Side-chain swaps in a minibinder against succinate dehydrogenase assembly factor 2

The target was mitochondrial succinate dehydrogenase assembly factor 2 from Schizosaccharomyces pombe: EHTKGDLKRVNRSYETRDAMLARLKYQSRKRGILETDLLLSNFAKDQIDKYPVSLLREYDQLLDEPDWDILYWCSGEREAPEKWKSSQVFKELSKYCRSQRNHTLRMPELF

The starting design was an 80-residue minibinder: QLMFSKKEVLKILEELLANIEEAGDKEAERNLKKVIRAIKKIPDDGSEENREKWEDLLYAVLVEFLHIKLDGSGPMKYLQ

Co-folded model of the target and the binder:
């Protein structure tokens, strides 16, 4: 039996690209904050199928960040760390976030 | 929108099993074989309930539990 700390050390050396992609799509759906669930699940559905493994690994690292940090950074409410400001995956997520928030939020705001 | 069919789940898990068998990790092999057998027994009847079972098992394997003990908690309860 492993401890809770050991769970995040799941051996991924066996992981195929298809397994990694499926895992990342799942982890994008199962965040715990509804807004993050919607943002990340739709981003993963729309954008990551064709990513090379290097970008999938970068997305994997981003998903290790707390949900509130991801939302604050993507919305621009808080400046992202330099690590993420230069990240292609984060740039694409931020662009996607603004695109999706504008579409959804603009319709309710026009009422 | 992309949900995994039973066939897709089994394909992903069989590919992982082949890697695990090549590596000689007997505990992971045993655990994954139990998951695969359990998924094969879930009826592919179009119901959301059964789809949720194999999707939950897939994700437990992929995210949290390649080296798990099968203790009946969470998605592992479907292995009973």
């Amino acid at each position: 039996e492993h401890t809770k700390g050991d769970l995040k050390r799941v051996n991924r050396s066996y992981e195929t690209r298809d397994a990694m992609l499926a895992r990342l799509k799942y982890q994008s759906r199962k965040r715990g904050i509804l807004e993050t669930d919607l943002l990340l699940s739709n981003f993963a559905k729309d954008q990551i199928d064709k990513y090379p493994v290097s970008l999938l690994r970068e997305y994997d690292q981003l998903l290790d960040e707390p949900d509130w940090d991801i939302l604050y950074w993507c919305s621009g409410e808080r400046e992202a760390p330099e690590k993420w400001k230069s990240s292609q995956v984060f740039k694409e997520l931020s662009k996607y976030c603004r695109s999706q928030r504008n579409h959804t939020l603009r319709m309710p705001e026009l009422f | 929108q992309l949900m995994f069919s039973k066939k897709e789940v089994l394909k992903i898990l069989e590919e992982l099993l082949a890697n695990i068998e090549e590596a000689g990790d007997k505990e992971a092999e045993r655990n994954l074989k139990k998951v695969i057998r359990a998924i094969k027994k879930i009826p592919d009847d179009g119901s959301e309930e059964n789809r949720e079972k194999w999707e939950d098992l897939l994700y437990a394997v992929l995210v949290e539990f390649l080296h798990i003990k099968l203790d009946g908690s969470g998605p592992m309860k479907y292995l009973q």

The site comprised a target loop, V10 to T16, and the adjoining helix bearing D18, A19, A22, R23, Y26 and R29. The binder's first helix covered target Y14 and A19, while Y59, L62 and V63 of its third helix lay along target A19, A22, R23 and Y26. All complexes were modelled, and every binding outcome was predicted from them, not measured. Each mutant carried swaps in the binder and was compared with the baseline, the best design up to that point.

1. F65G, in the loop after the third helix, was predicted to bind better. The phenylalanine had made no lasting target contact, and the glycine only grazed target V10, but the binder shifted and its L2 settled against target K25 and R29. Removing the ring may have allowed a more favorable seating. This mutant became the baseline.

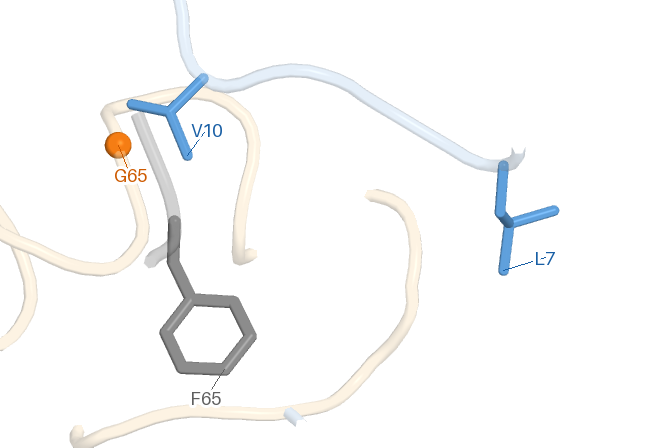
F65G near target L7 and V10, with the old side chain in gray, the new residue in orange and target residues in blue. Each close-up shows one of several predicted models, with close polar atoms joined by dashes; the discussion ignores those that don't recur across predictions.

2. L16M, in the first helix, left predicted affinity about the same. Leucine had rested on target Y14, whereas methionine lay against target A19, apparently an even trade of nonpolar contacts. The baseline kept leucine.

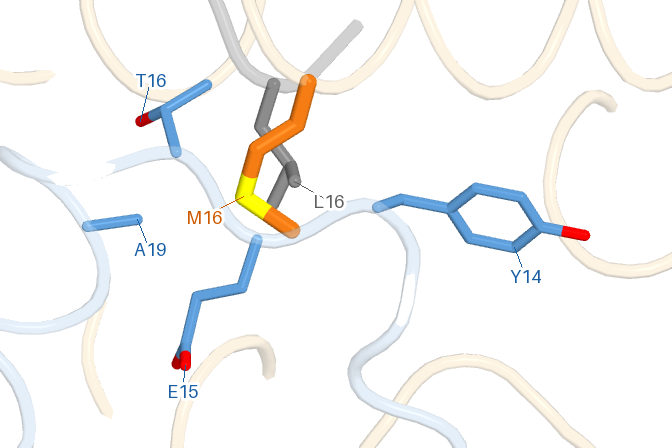
L16M beside target Y14, E15, T16 and A19.

3. V63F, near the end of the third helix, was a far poorer predicted binder and was dropped. Valine had contacted target Y26 while its backbone hydrogen-bonded to target R12. With phenylalanine the binder could not be placed reliably, suggesting that the ring was too large for this spot.

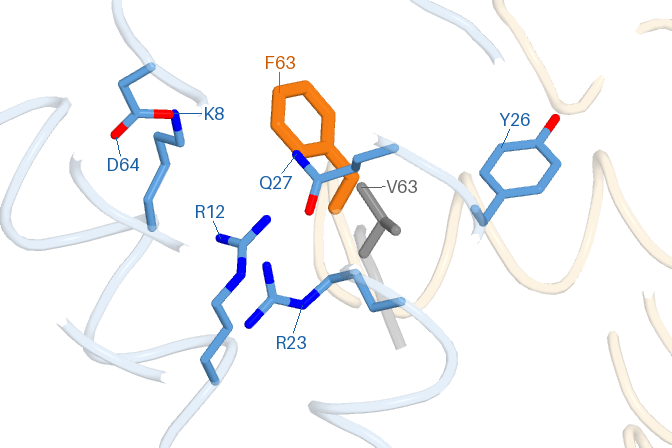
V63F among target R12, R23, Y26 and Q27.

4. V63I was expected neither to help nor to hurt. Isoleucine kept the contact with target Y26 and also reached target H2, R23 and Q27. Branched like valine and only one carbon larger, it seemed to fit without adding a net benefit, so valine stayed.

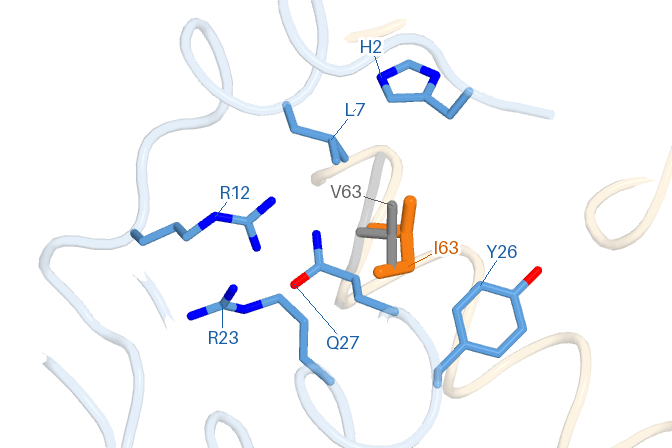
V63I with target H2, R12, R23, Y26 and Q27.

5. L16K was expected to reduce affinity sharply and was rejected. Where leucine had packed against target Y14, lysine gave no dependable model of the complex. Since methionine had been tolerated, the likely cause was the cost of burying a charge in a nonpolar patch.

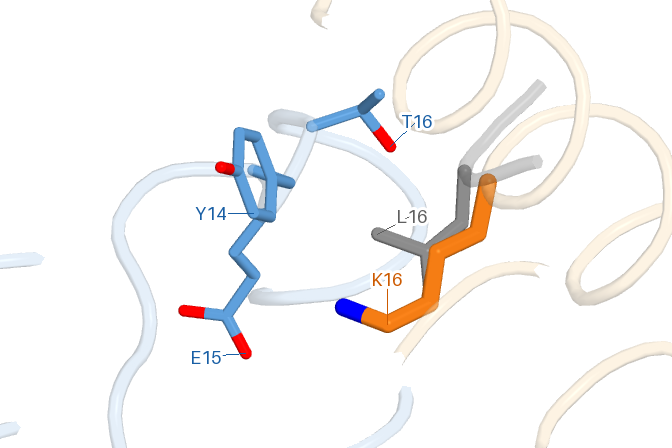
L16K near target Y14, E15 and T16.

6. F4M, in the binder's N-terminal loop, was expected to enhance affinity and became the baseline. Phenylalanine had lain against target A22, yet methionine held no persistent contact with the target. The contacts did not explain the gain.

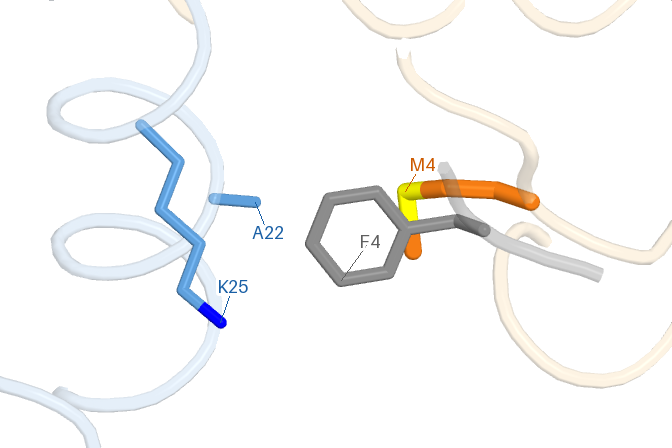
F4M alongside target A22 and K25.

7. L2S/M4Y/L16M was a slightly better predicted binder, and all three swaps were carried forward. In the N-terminal loop, S2 merely brushed target R29, where leucine had covered both Y26 and R29, and Y4 returned an aromatic ring to target A22. In the first helix, M16 again exchanged target Y14 for A19. The small gain could not be assigned to any one swap.

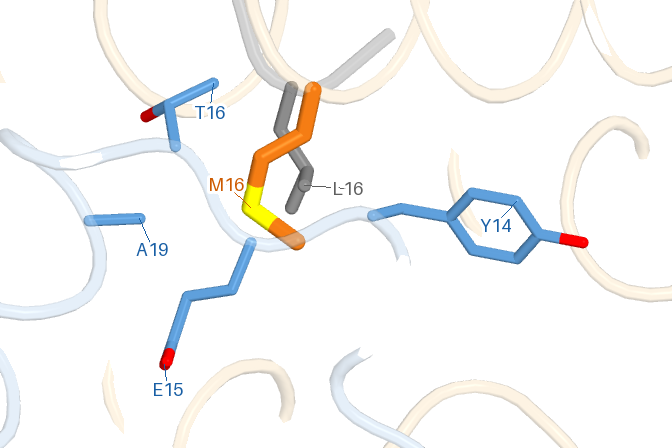
The L16M swap of the triple mutant, with target Y14, E15, T16 and A19.

8. L62Y, in the third helix, was predicted to bind about as well as the baseline and was not retained. Tyrosine preserved the backbone hydrogen bond to target R12 and the packing against A22 and R23, but met target Y26 in place of A19. The binder shifted, and its V63 lost hold of target R12 and Y26 while its S2 and M3 found target F111 and K45, respectively. These gains and losses may have cancelled.

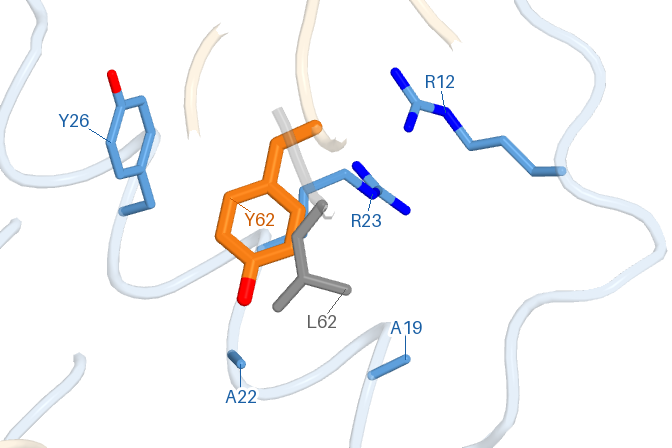
L62Y amid target R12, A19, A22, R23 and Y26.

9. S2D made no appreciable difference to predicted binding. Serine had scarcely reached target R29; aspartate formed a salt bridge with it and also lay against target K25. An ion pair on a mobile terminus often does little more than repay the loss of bound water, which may have been the case here. Serine remained in the baseline.

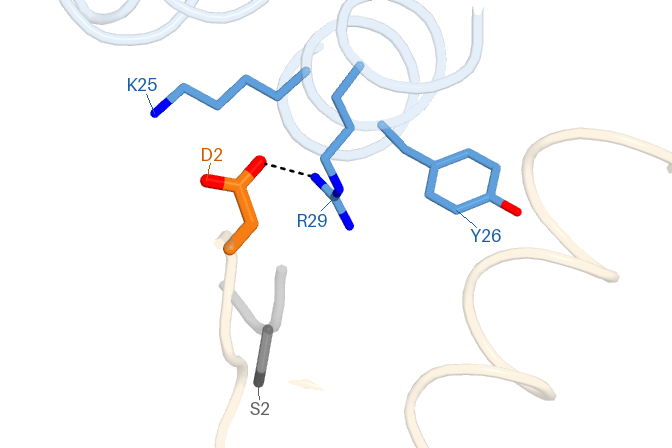
S2D next to target K25, Y26 and R29.

10. G65Q was predicted to bind worse and was set aside. Unlike glycine, glutamine packed against target V10 and N11 and made hydrogen bonds with N11 and R12. However, the backbone of binder V63 lost its own bond to target R12. The new contacts probably came at the expense of the fit between the third helix and the target loop.

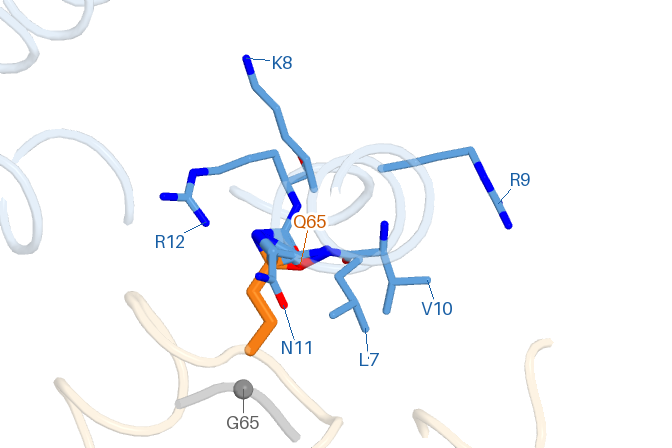
G65Q beside target residues L7 through R12.

11. V35G/V63F/G65Q was expected to hurt binding badly, and none of its swaps was kept. Position 35, in the second helix, had no regular target contact before or after, although glycine can destabilize a helix. F63 met target Y26 and Q27 but lacked valine's backbone bond to R12, and Q65 held no stable contact. The binder shifted, gaining salt bridges to target R12 and R29 but losing the hydrogen bonds from its N19 to target Y14 and from its L62 to target R12. V63F and G65Q had each been unfavorable alone, so the part played by V35G remained unknown.

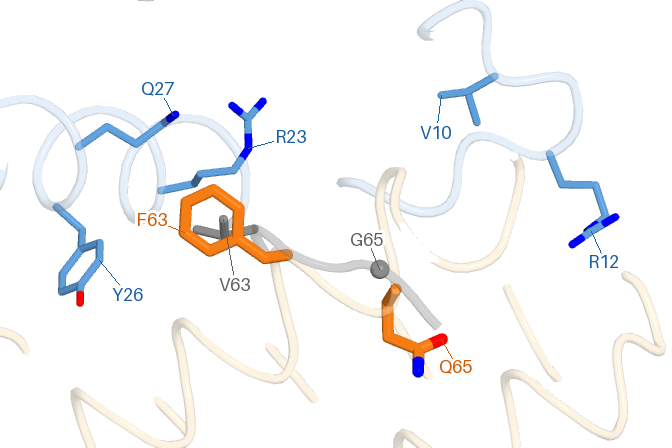
V63F and G65Q with target V10, R12, R23, Y26 and Q27.

12. I12W, in the first helix, was probably a poorer predicted binder, and isoleucine stayed. It had sat on target A19, whereas tryptophan lay over D18 and A22. The binder moved, parting its M16 from target A19 and its A23 from target Y14. The bulky indole may have pushed the first helix out of its preferred position.

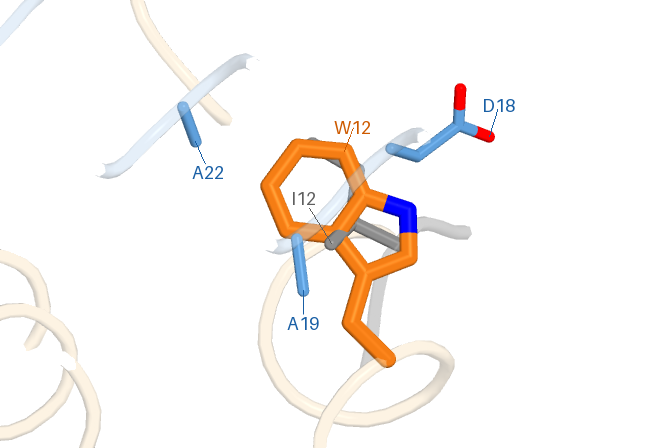
I12W near target D18, A19 and A22.

13. G65L was expected to reduce affinity, so the baseline kept glycine. Leucine packed against target V10 and R12, but binder L62 and V63 both lost their backbone hydrogen bonds to R12. Aromatic, polar and aliphatic residues had now all fared worse than glycine, suggesting that its small size or backbone freedom mattered more here than direct contact.

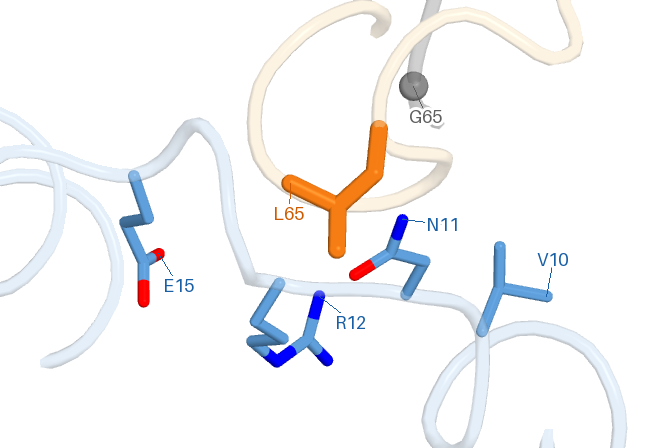
G65L among target V10, N11, R12 and E15.

14. E64N, at the end of the third helix, was predicted to bind slightly better and entered the baseline. Both residues only skimmed target V10, and asparagine added a faint touch on target H2. Such marginal contacts offered no clear reason for the gain.

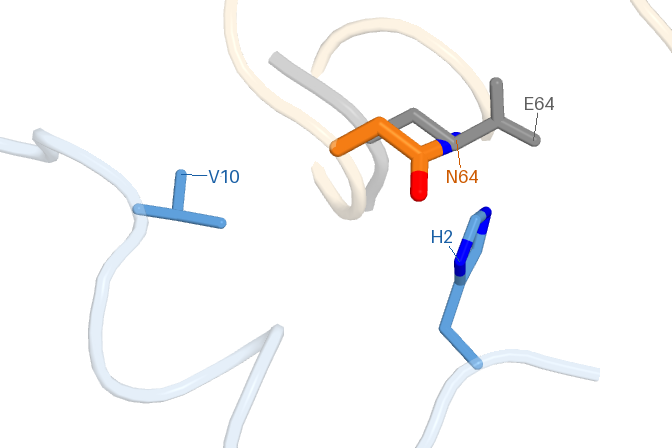
E64N with target H2 and V10.

15. L58F, also in the third helix, was expected to enhance affinity and was adopted. Leucine had made no sustained target contact, but phenylalanine reached target A22, and binder I12 gained packing against target D18. Alanine leaves a low, nonpolar spot on a helix surface, and the longer ring plausibly filled the space above it.

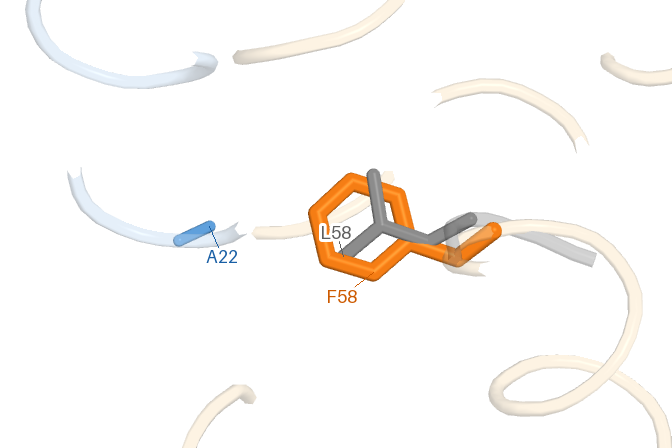
L58F beside target A22.

16. Y59I, at the next position along, was a poorer predicted binder and was discarded. Isoleucine still lay against target Y26 but could not replace tyrosine's hydrogen bond to target R29. Losing that bond, perhaps together with the broad aromatic face, was the likely cost.

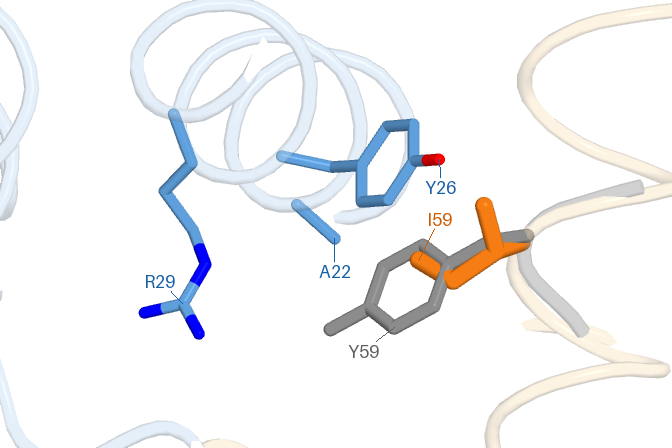
Y59I near target A22, Y26 and R29.

The best design overall was mutant 15, which differed from the start by L2S/F4Y/L16M/L58F/E64N/F65G. Its interface was modelled with confidence, and it was predicted to bind far better than the starting design.

Its sequence was: QSMYSKKEVLKILEEMLANIEEAGDKEAERNLKKVIRAIKKIPDDGSEENREKWEDLFYAVLVNGLHIKLDGSGPMKYLQ

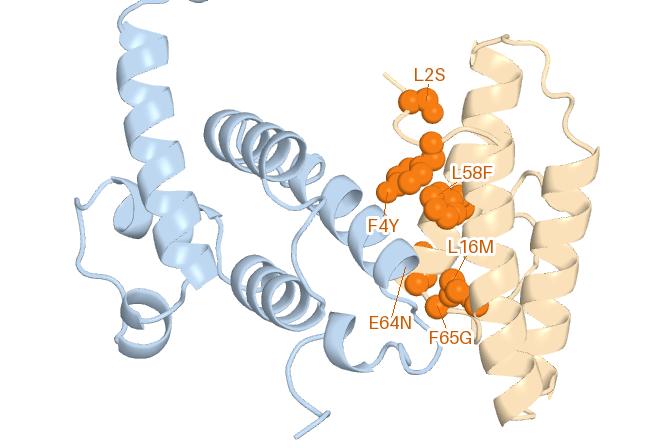
The final complex, with the target in pale blue, the binder in pale orange and side chains that differ from the start as orange spheres.

The predictions favored a binder that covered target A19 and A22 with nonpolar or aromatic side chains, chiefly I12, leucine or methionine at 16, F58 and L62. Binder N19, I20, A23, D25 and A28 surrounded target Y14, with N19 and D25 supplying hydrogen bonds, although none of these positions was varied. The third helix did best with tyrosine at 59, engaging target Y26 and R29, and valine or isoleucine at 63. Glycine was preferred at 65, just beyond the backbone hydrogen bonds from binder L62 and V63 to target R12, and asparagine had a slight edge over glutamate at 64. In the N-terminal loop, methionine outdid phenylalanine at 4, but no clear contact rule emerged.

The predictions disfavored lysine at 16, phenylalanine at 63, isoleucine at 59, sizeable side chains at 65 and probably tryptophan at 12. Extra contacts alone did not ensure higher predicted affinity: added bulk helped at 58, where it reached the target without moving the binder, but brought no gain where the binder shifted with it.